Q: An arginine on a loop of the target, an acyl-CoA thioesterase from Rhodocyclales, stands out at the site this nanobody faces.

The target is: MTLLPAVPVEIRELVLPMLANHHGTLFAGQGLQLMAKVAFMAARSLANCEVVMAGASAIDFLSPIPIGHVLTLRGQVVRVGRSSMTVQVTGLSEKAGSPATEVLGGTFEMVAIDADGRPCPIALP

The starting binder is: QVQLVESGGGLVQVGGSLRLSCVVSGSDIEDAFMGWYRQAPGKRREMVADIIESGFTLYAGSVKGRFTISRDNAKKTSYLQMNNVKPEDTGVYYCRLDDDGDYWGQGTQVTVSS

This is the structural model for those sequences.
């Protein structure tokens, strides 16, 4: 049983018209890109080395995210292998006067790599 | 103690297929990186494919799309499926195990004939 000494990584995004579809909600592809970015940052921060994405699963777009909402994405490393990591990402959407609600999420598999692009062991502090 | 035994090499026609196996003894391979390397006559040993503990795979550009590495941890075995082989694939193929040590097999010859 191993405790993970990882602090979650967060990013926050104001949903602007340029990120939205014709109906005024965030493009799903933009949401996926933001989740992947958070997963990358969380994995790199923990491993303190370069990383690549090996896969993604359980990608959910639970509700539309309107223009003017603030989307908060949180990435948490929940498993560390020798060179691999699993990052769980959740996204909360909020506007003034309302509680934040979960609107998207996913699970991302990340791999630590060396300068030659080969797998390398993760050195934890 | 740790031993790697390659098998499955031999003669194969251009465009054909061949499957190499590497059986590991003396180690639990669950957390290991496994790989296949090759050496053609007069050339340096080069990486062909790697597979990490989670099953993620990496390939040399020259074999990507044609070769597939896989592993079976229960059988302590790594596989290299070689499809659409070319004359330049000729060489001795070595299995590699990278865990708390770096171990190599004795190699198995692959010869691609026209």
């Amino acid at each position: 049983m191993t405790l993970l000494p990882a602090v979650p990584v967060e990013i926050r995004e104001l949903v602007l018209p340029m990120l939205a579809n014709h109906h005024g909600t965030l493009f799903a592809g933009q949401g996926l890109q933001l989740m992947a970015k958070v997963a990358f940052m969380a994995a790199r921060s923990l491993a303190n080395c370069e990383v690549v994405m090996a896969g993604a699963s359980a990608i959910d777009f639970l509700s539309p995210i309107p223009i003017g909402h603030v989307l908060t994405l949180r990435g948490q490393v929940v498993r560390v292998g020798r060179s691999s990591m699993t990052v769980q990402v959740t996204g909360l959407s909020e506007k003034a006067g309302s509680p934040a609600t979960e609107v998207l999420g996913g699970t991302f598999e990340m791999v630590a790599i060396d300068a030659d692009g080969r797998p390398c062991p993760i050195a934890l502090p | 103690q740790v031993q790697l035994v390659e098998s499955g090499g031999g003669l194969v026609q251009v465009g054909g297929s061949l499957r190499l196996s590497c059986v590991v003894s003396g180690s639990d391979i669950e957390d290991a990186f496994m790989g296949w390397y090759r050496q053609a006559p007069g050339k340096r040993r080069e990486m062909v494919a790697d597979i990490i503990e989670s099953g993620f795979t990496l390939y040399a550009g020259s074999v990507k799309g044609r070769f597939t590495i896989s592993r079976d941890n229960a059988k302590k075995t790594s596989y290299l499926q070689m499809n659409n082989v070319k004359p330049e694939d000729t060489g001795v193929y070595y299995c590699r195990l990278d865990d708390d040590g770096d171990y190599w097999g004795q190699g198995t010859q692959v010869t691609v004939s026209s």

How do they meet?

A: All structures and outcomes here are computed, by comparing modelled interfaces, rather than measured. Numbering is sequential along each chain, not an antibody scheme. That arginine, Arg82, hydrogen-bonds to the backbone of the binder's CDR3 residues Asp98 and Asp99, and forms a salt bridge with Asp98. The binder's Glu53, in CDR2, hydrogen-bonds to the same loop, while other CDR1 and CDR2 side chains cover target Val111 and Pro119.

Q: What happens when the binder changes Phe33 to Glu and Asp99 to Glu?

A: Predicted binding is far weaker. Phe33, in CDR1, rests against target Arg82, Ser83, Pro119 and Pro121, whereas the variant has no reliable placement. A charge may suit those prolines poorly, but the two changes cannot be separated.

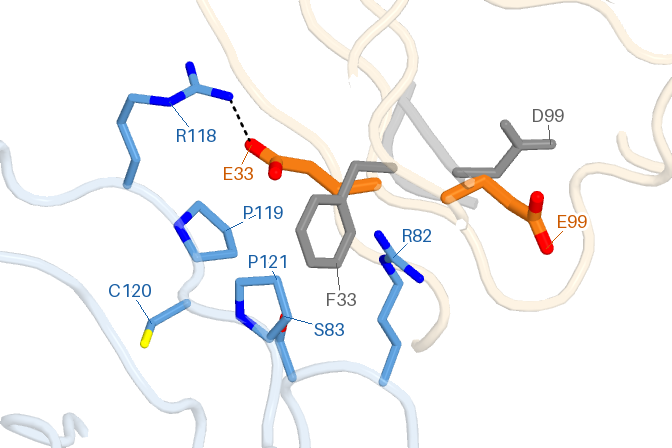
Phe33 to Glu and Asp99 to Glu near target Arg82 and Pro119, with old side chains gray, new ones orange and target residues blue. Here and below, any dashes link polar atoms that lie close in one sampled model; only those that persist from model to model count as bonds in the text.

Q: What about Asp31 to Gln with Leu58 to Phe?

A: This is a better predicted binder and becomes the current lead. In CDR1, Asp31 only grazes target Arg82, but Gln31 hydrogen-bonds to its backbone. In CDR2, Phe58 keeps leucine's contacts with target Arg118 and Pro119 and adds Ile113, though binder Phe56 leaves target Val52. Either change could be responsible.

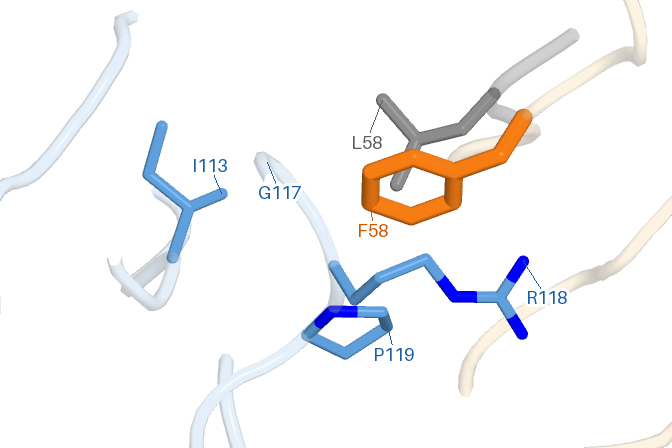
Leu58 to Phe beside target Ile113, Arg118 and Pro119.

Q: And Ser54 to Phe, in CDR2?

A: Predicted binding is weaker. Serine hardly meets target Ser84, while the ring reaches Arg79. Neighbouring contacts shift: some form, but the binder's Gln31 loses its hydrogen bond, Phe56 leaves target Val111 and Phe58 leaves target Ile113. In this setting, accommodating the ring seems to cost more than it returns.

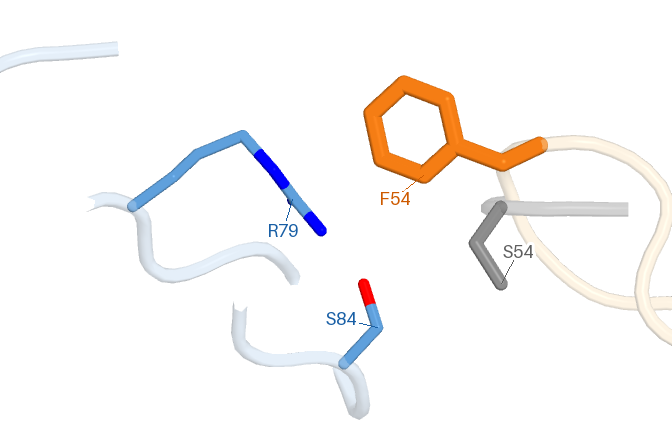
Ser54 to Phe with target Arg79 and Ser84.

Q: How does Phe33 to Gln with Ile52 to Tyr fare?

A: It is a far poorer predicted binder, with no dependable bound position. The binder's Ile52, in CDR2, lies against target Val111 and Pro119. Tyrosine may crowd that space, or glutamine may sacrifice nonpolar packing at 33.

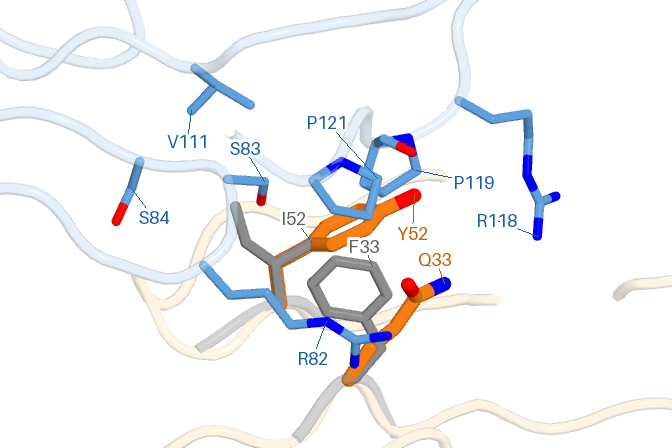
Ile52 to Tyr and Phe33 to Gln, overlaid on the earlier pose near target Arg82, Val111 and Pro119.

Q: What does Phe33 to Ile do?

A: It strengthens predicted binding, making this the current lead. Ile33 retains the ring's contacts with target Arg82, Ser83, Pro119 and Pro121 and adds Cys120. Elsewhere, binder Asp50 meets target Pro119 and Phe58 reaches target Val52, although the Gln31 hydrogen bond and some packing disappear. A smaller, branched hydrophobe probably fits more snugly between these target loops.

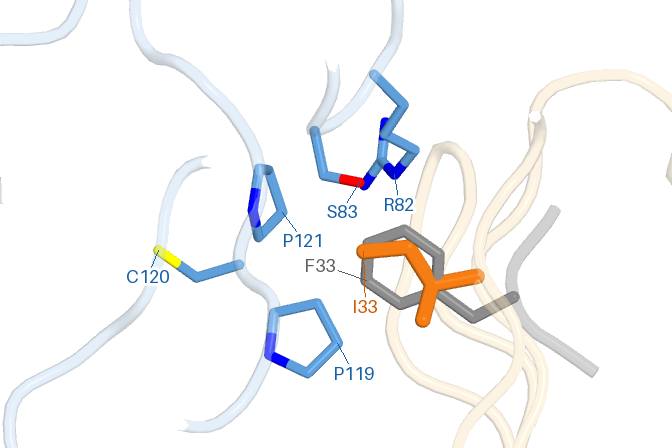
Phe33 to Ile among target Arg82, Ser83, Pro119, Cys120 and Pro121.

Q: And Glu53 to Leu with Asp99 to Gln?

A: Predicted binding is much weaker, and the variant cannot be placed with confidence. Glu53 hydrogen-bonds to the backbone of target Arg82, Ser83 and Ser84 and to both serine side chains. Leucine's side chain cannot do this, which is the likely problem, though Gln99 may contribute.

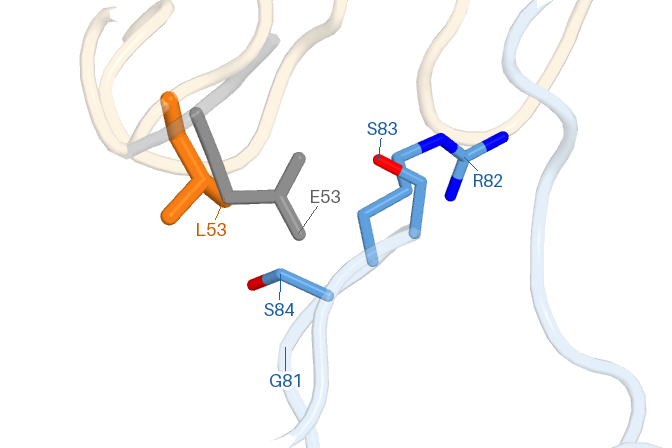
Glu53 to Leu, overlaid on the earlier pose beside target Gly81 through Ser84.

Q: What about Asp50 to Glu with Asp100 to Glu?

A: The pair makes a poorer predicted binder. Position 50, in CDR2, still touches target Pro119, and position 100, in CDR3, still only brushes target Arg82. However, binder Asp99 loses its hydrogen bond to Arg82 and Phe58 leaves target Val52. The charges are unchanged, so extra length may disturb the fit.

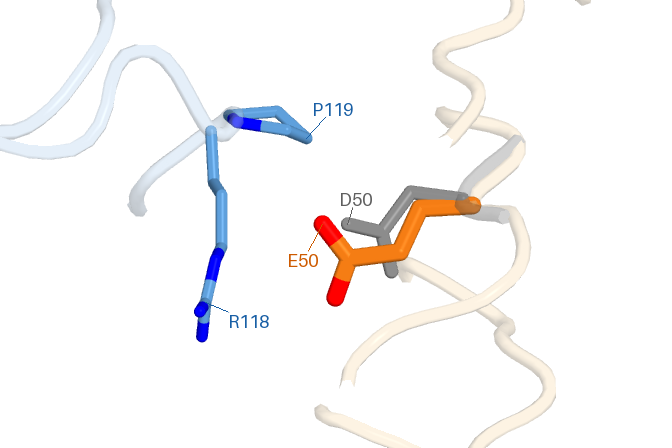
Asp50 to Glu beside target Arg118 and Pro119.

Q: And Asp50 to Lys alone?

A: Predicted binding becomes far weaker. Lysine keeps the contact with target Pro119, but binder Ile33 loses its own, and Glu53 and Phe58 also shed packing. A long, positive side chain plausibly sits badly near target Arg118.

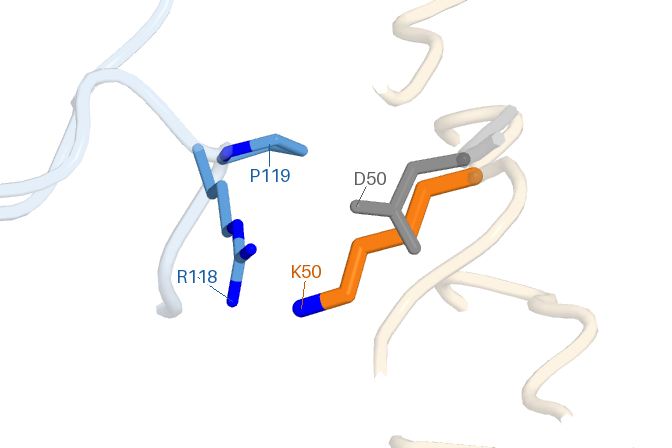
Asp50 to Lys beside target Arg118 and Pro119.

Q: What comes of Gln31 to Glu with Phe58 to Leu?

A: This variant is a poorer predicted binder. Position 31 stays at the fringe. Phe58 spans target Val52, Val111, Ile113 and Pro119, while leucine reaches only Pro119, with binder Phe56 picking up the valines. The ring's lost coverage is a plausible cause, though it is not isolated.

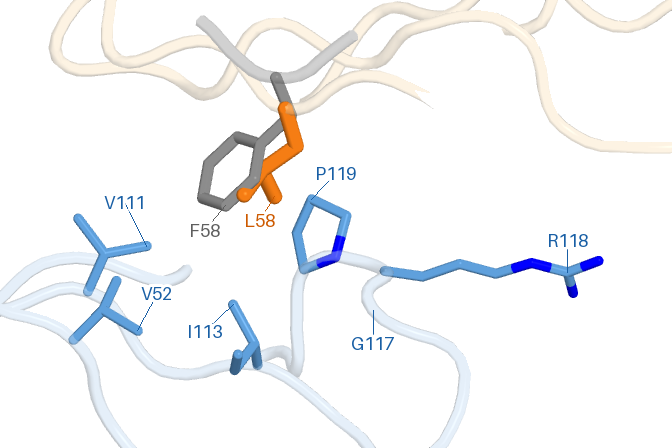
Phe58 to Leu facing target Val52, Val111, Ile113 and Pro119.

Q: How about Phe56 to Met, in CDR2?

A: It weakens predicted binding. Both side chains touch target Ala54, but with methionine, binder Phe58 loses target Val52 and Ile113. The rigid ring at 56 may help position its neighbour.

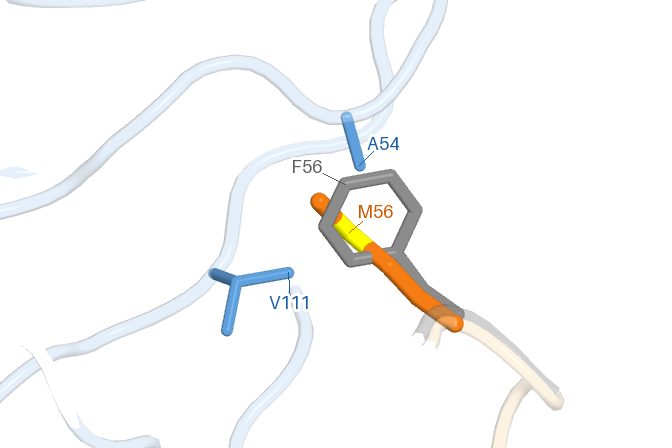
Phe56 to Met near target Ala54 and Val111.

Q: And Ala32 to Gln with Asp50 to Asn?

A: Predicted binding is essentially unchanged, so the current lead stays. In CDR1, Gln32 hydrogen-bonds to target Arg82, which alanine scarcely reaches, and binder Asp100 gains a salt bridge to it. Asn50 keeps the contact with target Pro119. The contacts do not explain why the new bonds bring no gain.

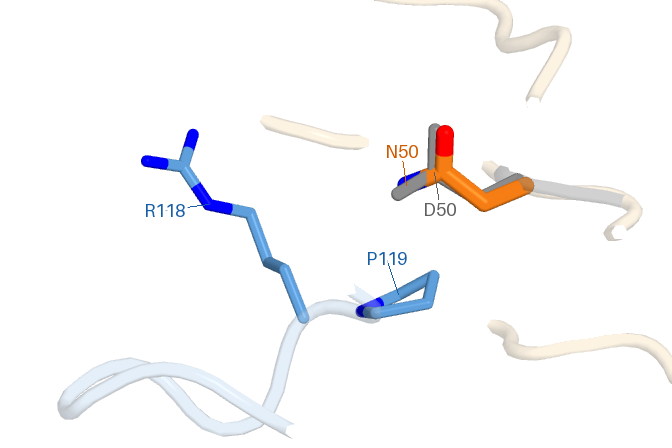
Asp50 to Asn beside target Arg118 and Pro119.

Q: What about Ala32 to Asn with Glu53 to Gln?

A: The result is a much poorer predicted binder, lacking a trustworthy pose. Glutamine has glutamate's size but no charge, and one accepting oxygen becomes a donor group. That probably undermines the hydrogen bonds to the target's Arg82 loop, although Asn32 could also matter.

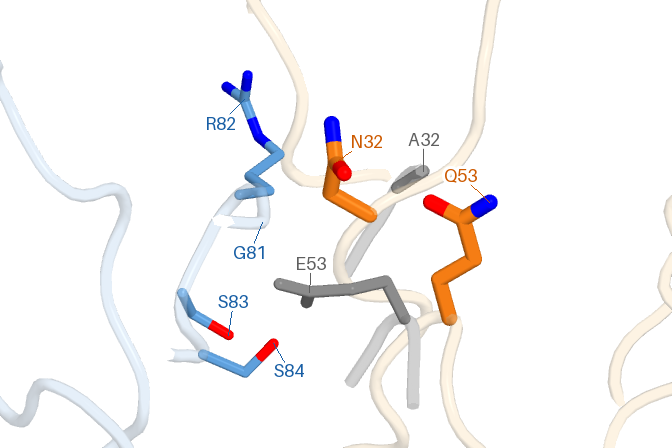
Glu53 to Gln and Ala32 to Asn, overlaid on the earlier pose beside target Gly81 through Ser84.

Q: What happens with Ile52 to Thr and Ser54 to Phe?

A: Predicted binding is stronger, and both changes enter the current lead. Thr52 still contacts target Val111 and Pro119 and adds a hydrogen bond to Ser84, as binder Glu53 gives up its bond to that side chain. Phe54 now lies across target Arg79, Gly81, Ser84 and Met85, and binder Phe56 gains target Glu109 and Val111. Since Phe54 alone weakens predicted binding in the earlier variant, the smaller threonine may let it settle, though Ile33 is also new since then.

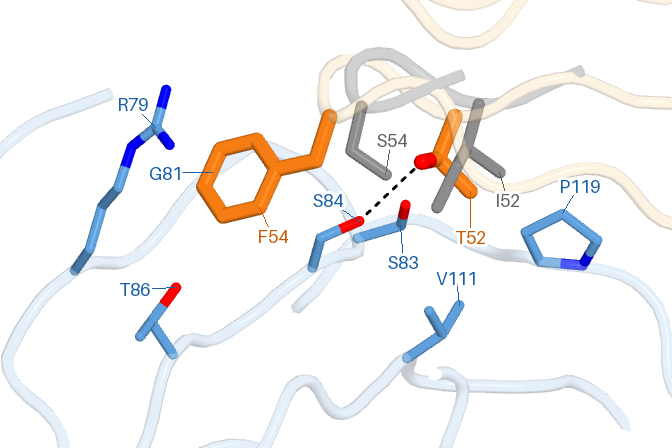
Ile52 to Thr and Ser54 to Phe near target Arg79, Gly81, Ser84 and Val111.

Q: And Phe58 to Val with Asp98 to Ile?

A: Predicted binding is far weaker, with no convincing placement. Valine is probably too short to span target Val52, Val111 and Pro119, and isoleucine cannot form the salt bridge to target Arg82. Either loss might be enough.

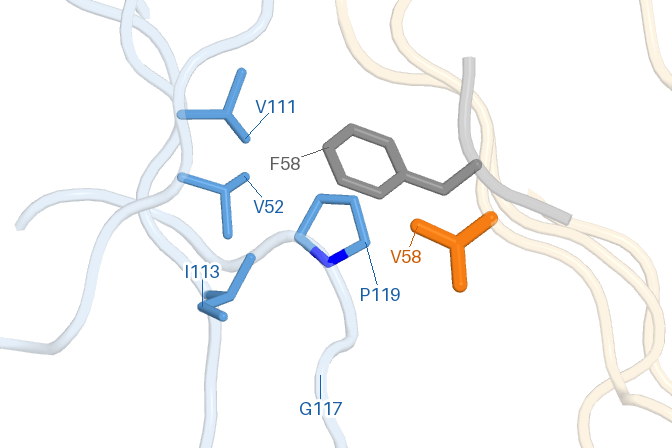
Phe58 to Val facing target Val52, Val111 and Pro119.

Q: What does Gly101 to Asp do?

A: Predicted binding stays about level, and the change is not kept. Neither residue at this CDR3 position makes lasting contact with the target.

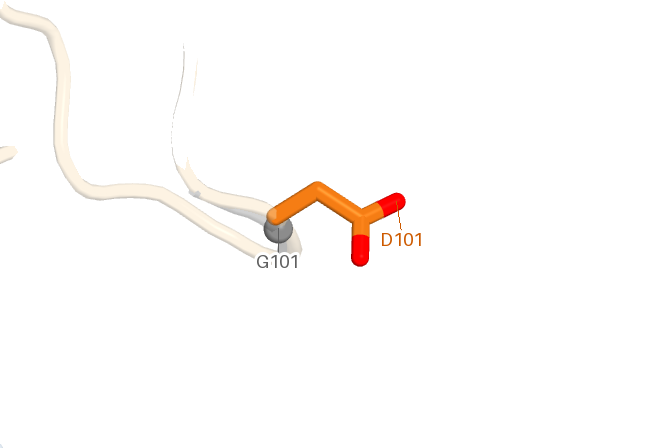
Gly101 to Asp, with no target residue close enough to draw.

Q: And Asp50 to Phe with Glu53 to Leu?

A: This is a far poorer predicted binder, and its pose is uncertain. Leucine removes the carboxylate that holds the target's Arg82 loop, while phenylalanine may crowd target Pro119. Their shares cannot be told apart.

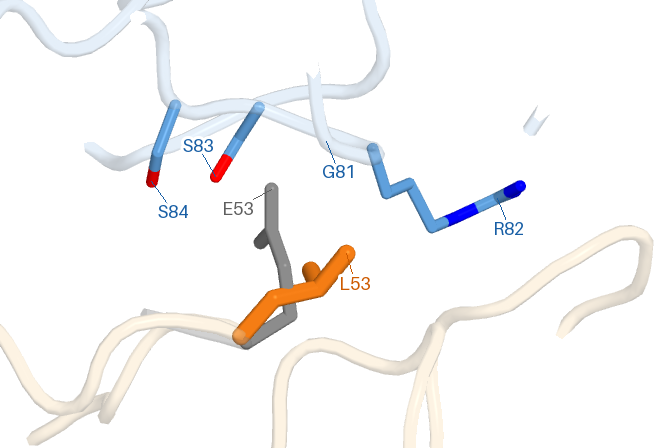
Glu53 to Leu, overlaid on the earlier pose near target Arg82, Ser83 and Ser84.

Q: Which design comes out best overall?

A: The one carrying Gln31, Ile33, Thr52, Phe54 and Phe58, a far better predicted binder than the start, with a confidently modelled interface.

Its sequence is: QVQLVESGGGLVQVGGSLRLSCVVSGSDIEQAIMGWYRQAPGKRREMVADITEFGFTFYAGSVKGRFTISRDNAKKTSYLQMNNVKPEDTGVYYCRLDDDGDYWGQGTQVTVSS

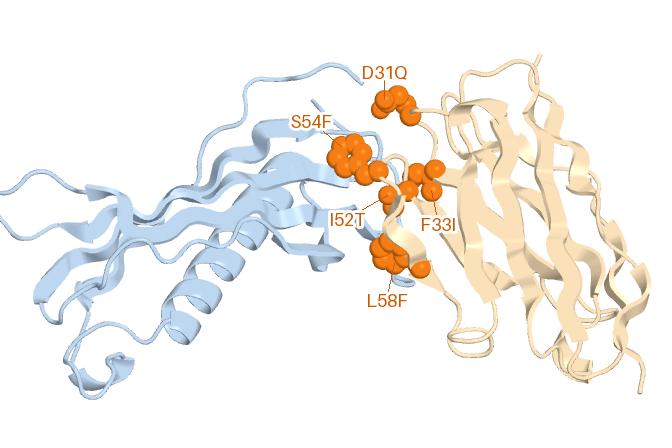
The final complex, with the target pale blue, the binder pale orange and side chains that differ from the start as orange spheres.

Q: So what does this target want from a binder?

A: The predictions favor acidic anchors on the target's Arg82 loop: the binder's Glu53 for the backbone and Ser83, and Asp98 for the arginine's charge. Around them, they favor a compact hydrophobe at binder position 33, and aromatic rings at 56 and 58 over target Val52, Ala54, Val111 and Pro119. A further ring at 54 is favored in company with Ile33 and a small, hydrogen-bonding Thr52. Position 50 appears best kept short, as Asp or perhaps Asn.

They disfavor lysine at 50 and methionine at 56. On the less direct evidence of paired changes, they also disfavor polar residues at 33, bulk at 50 or 52, smaller side chains at 58, and losing either acidic anchor.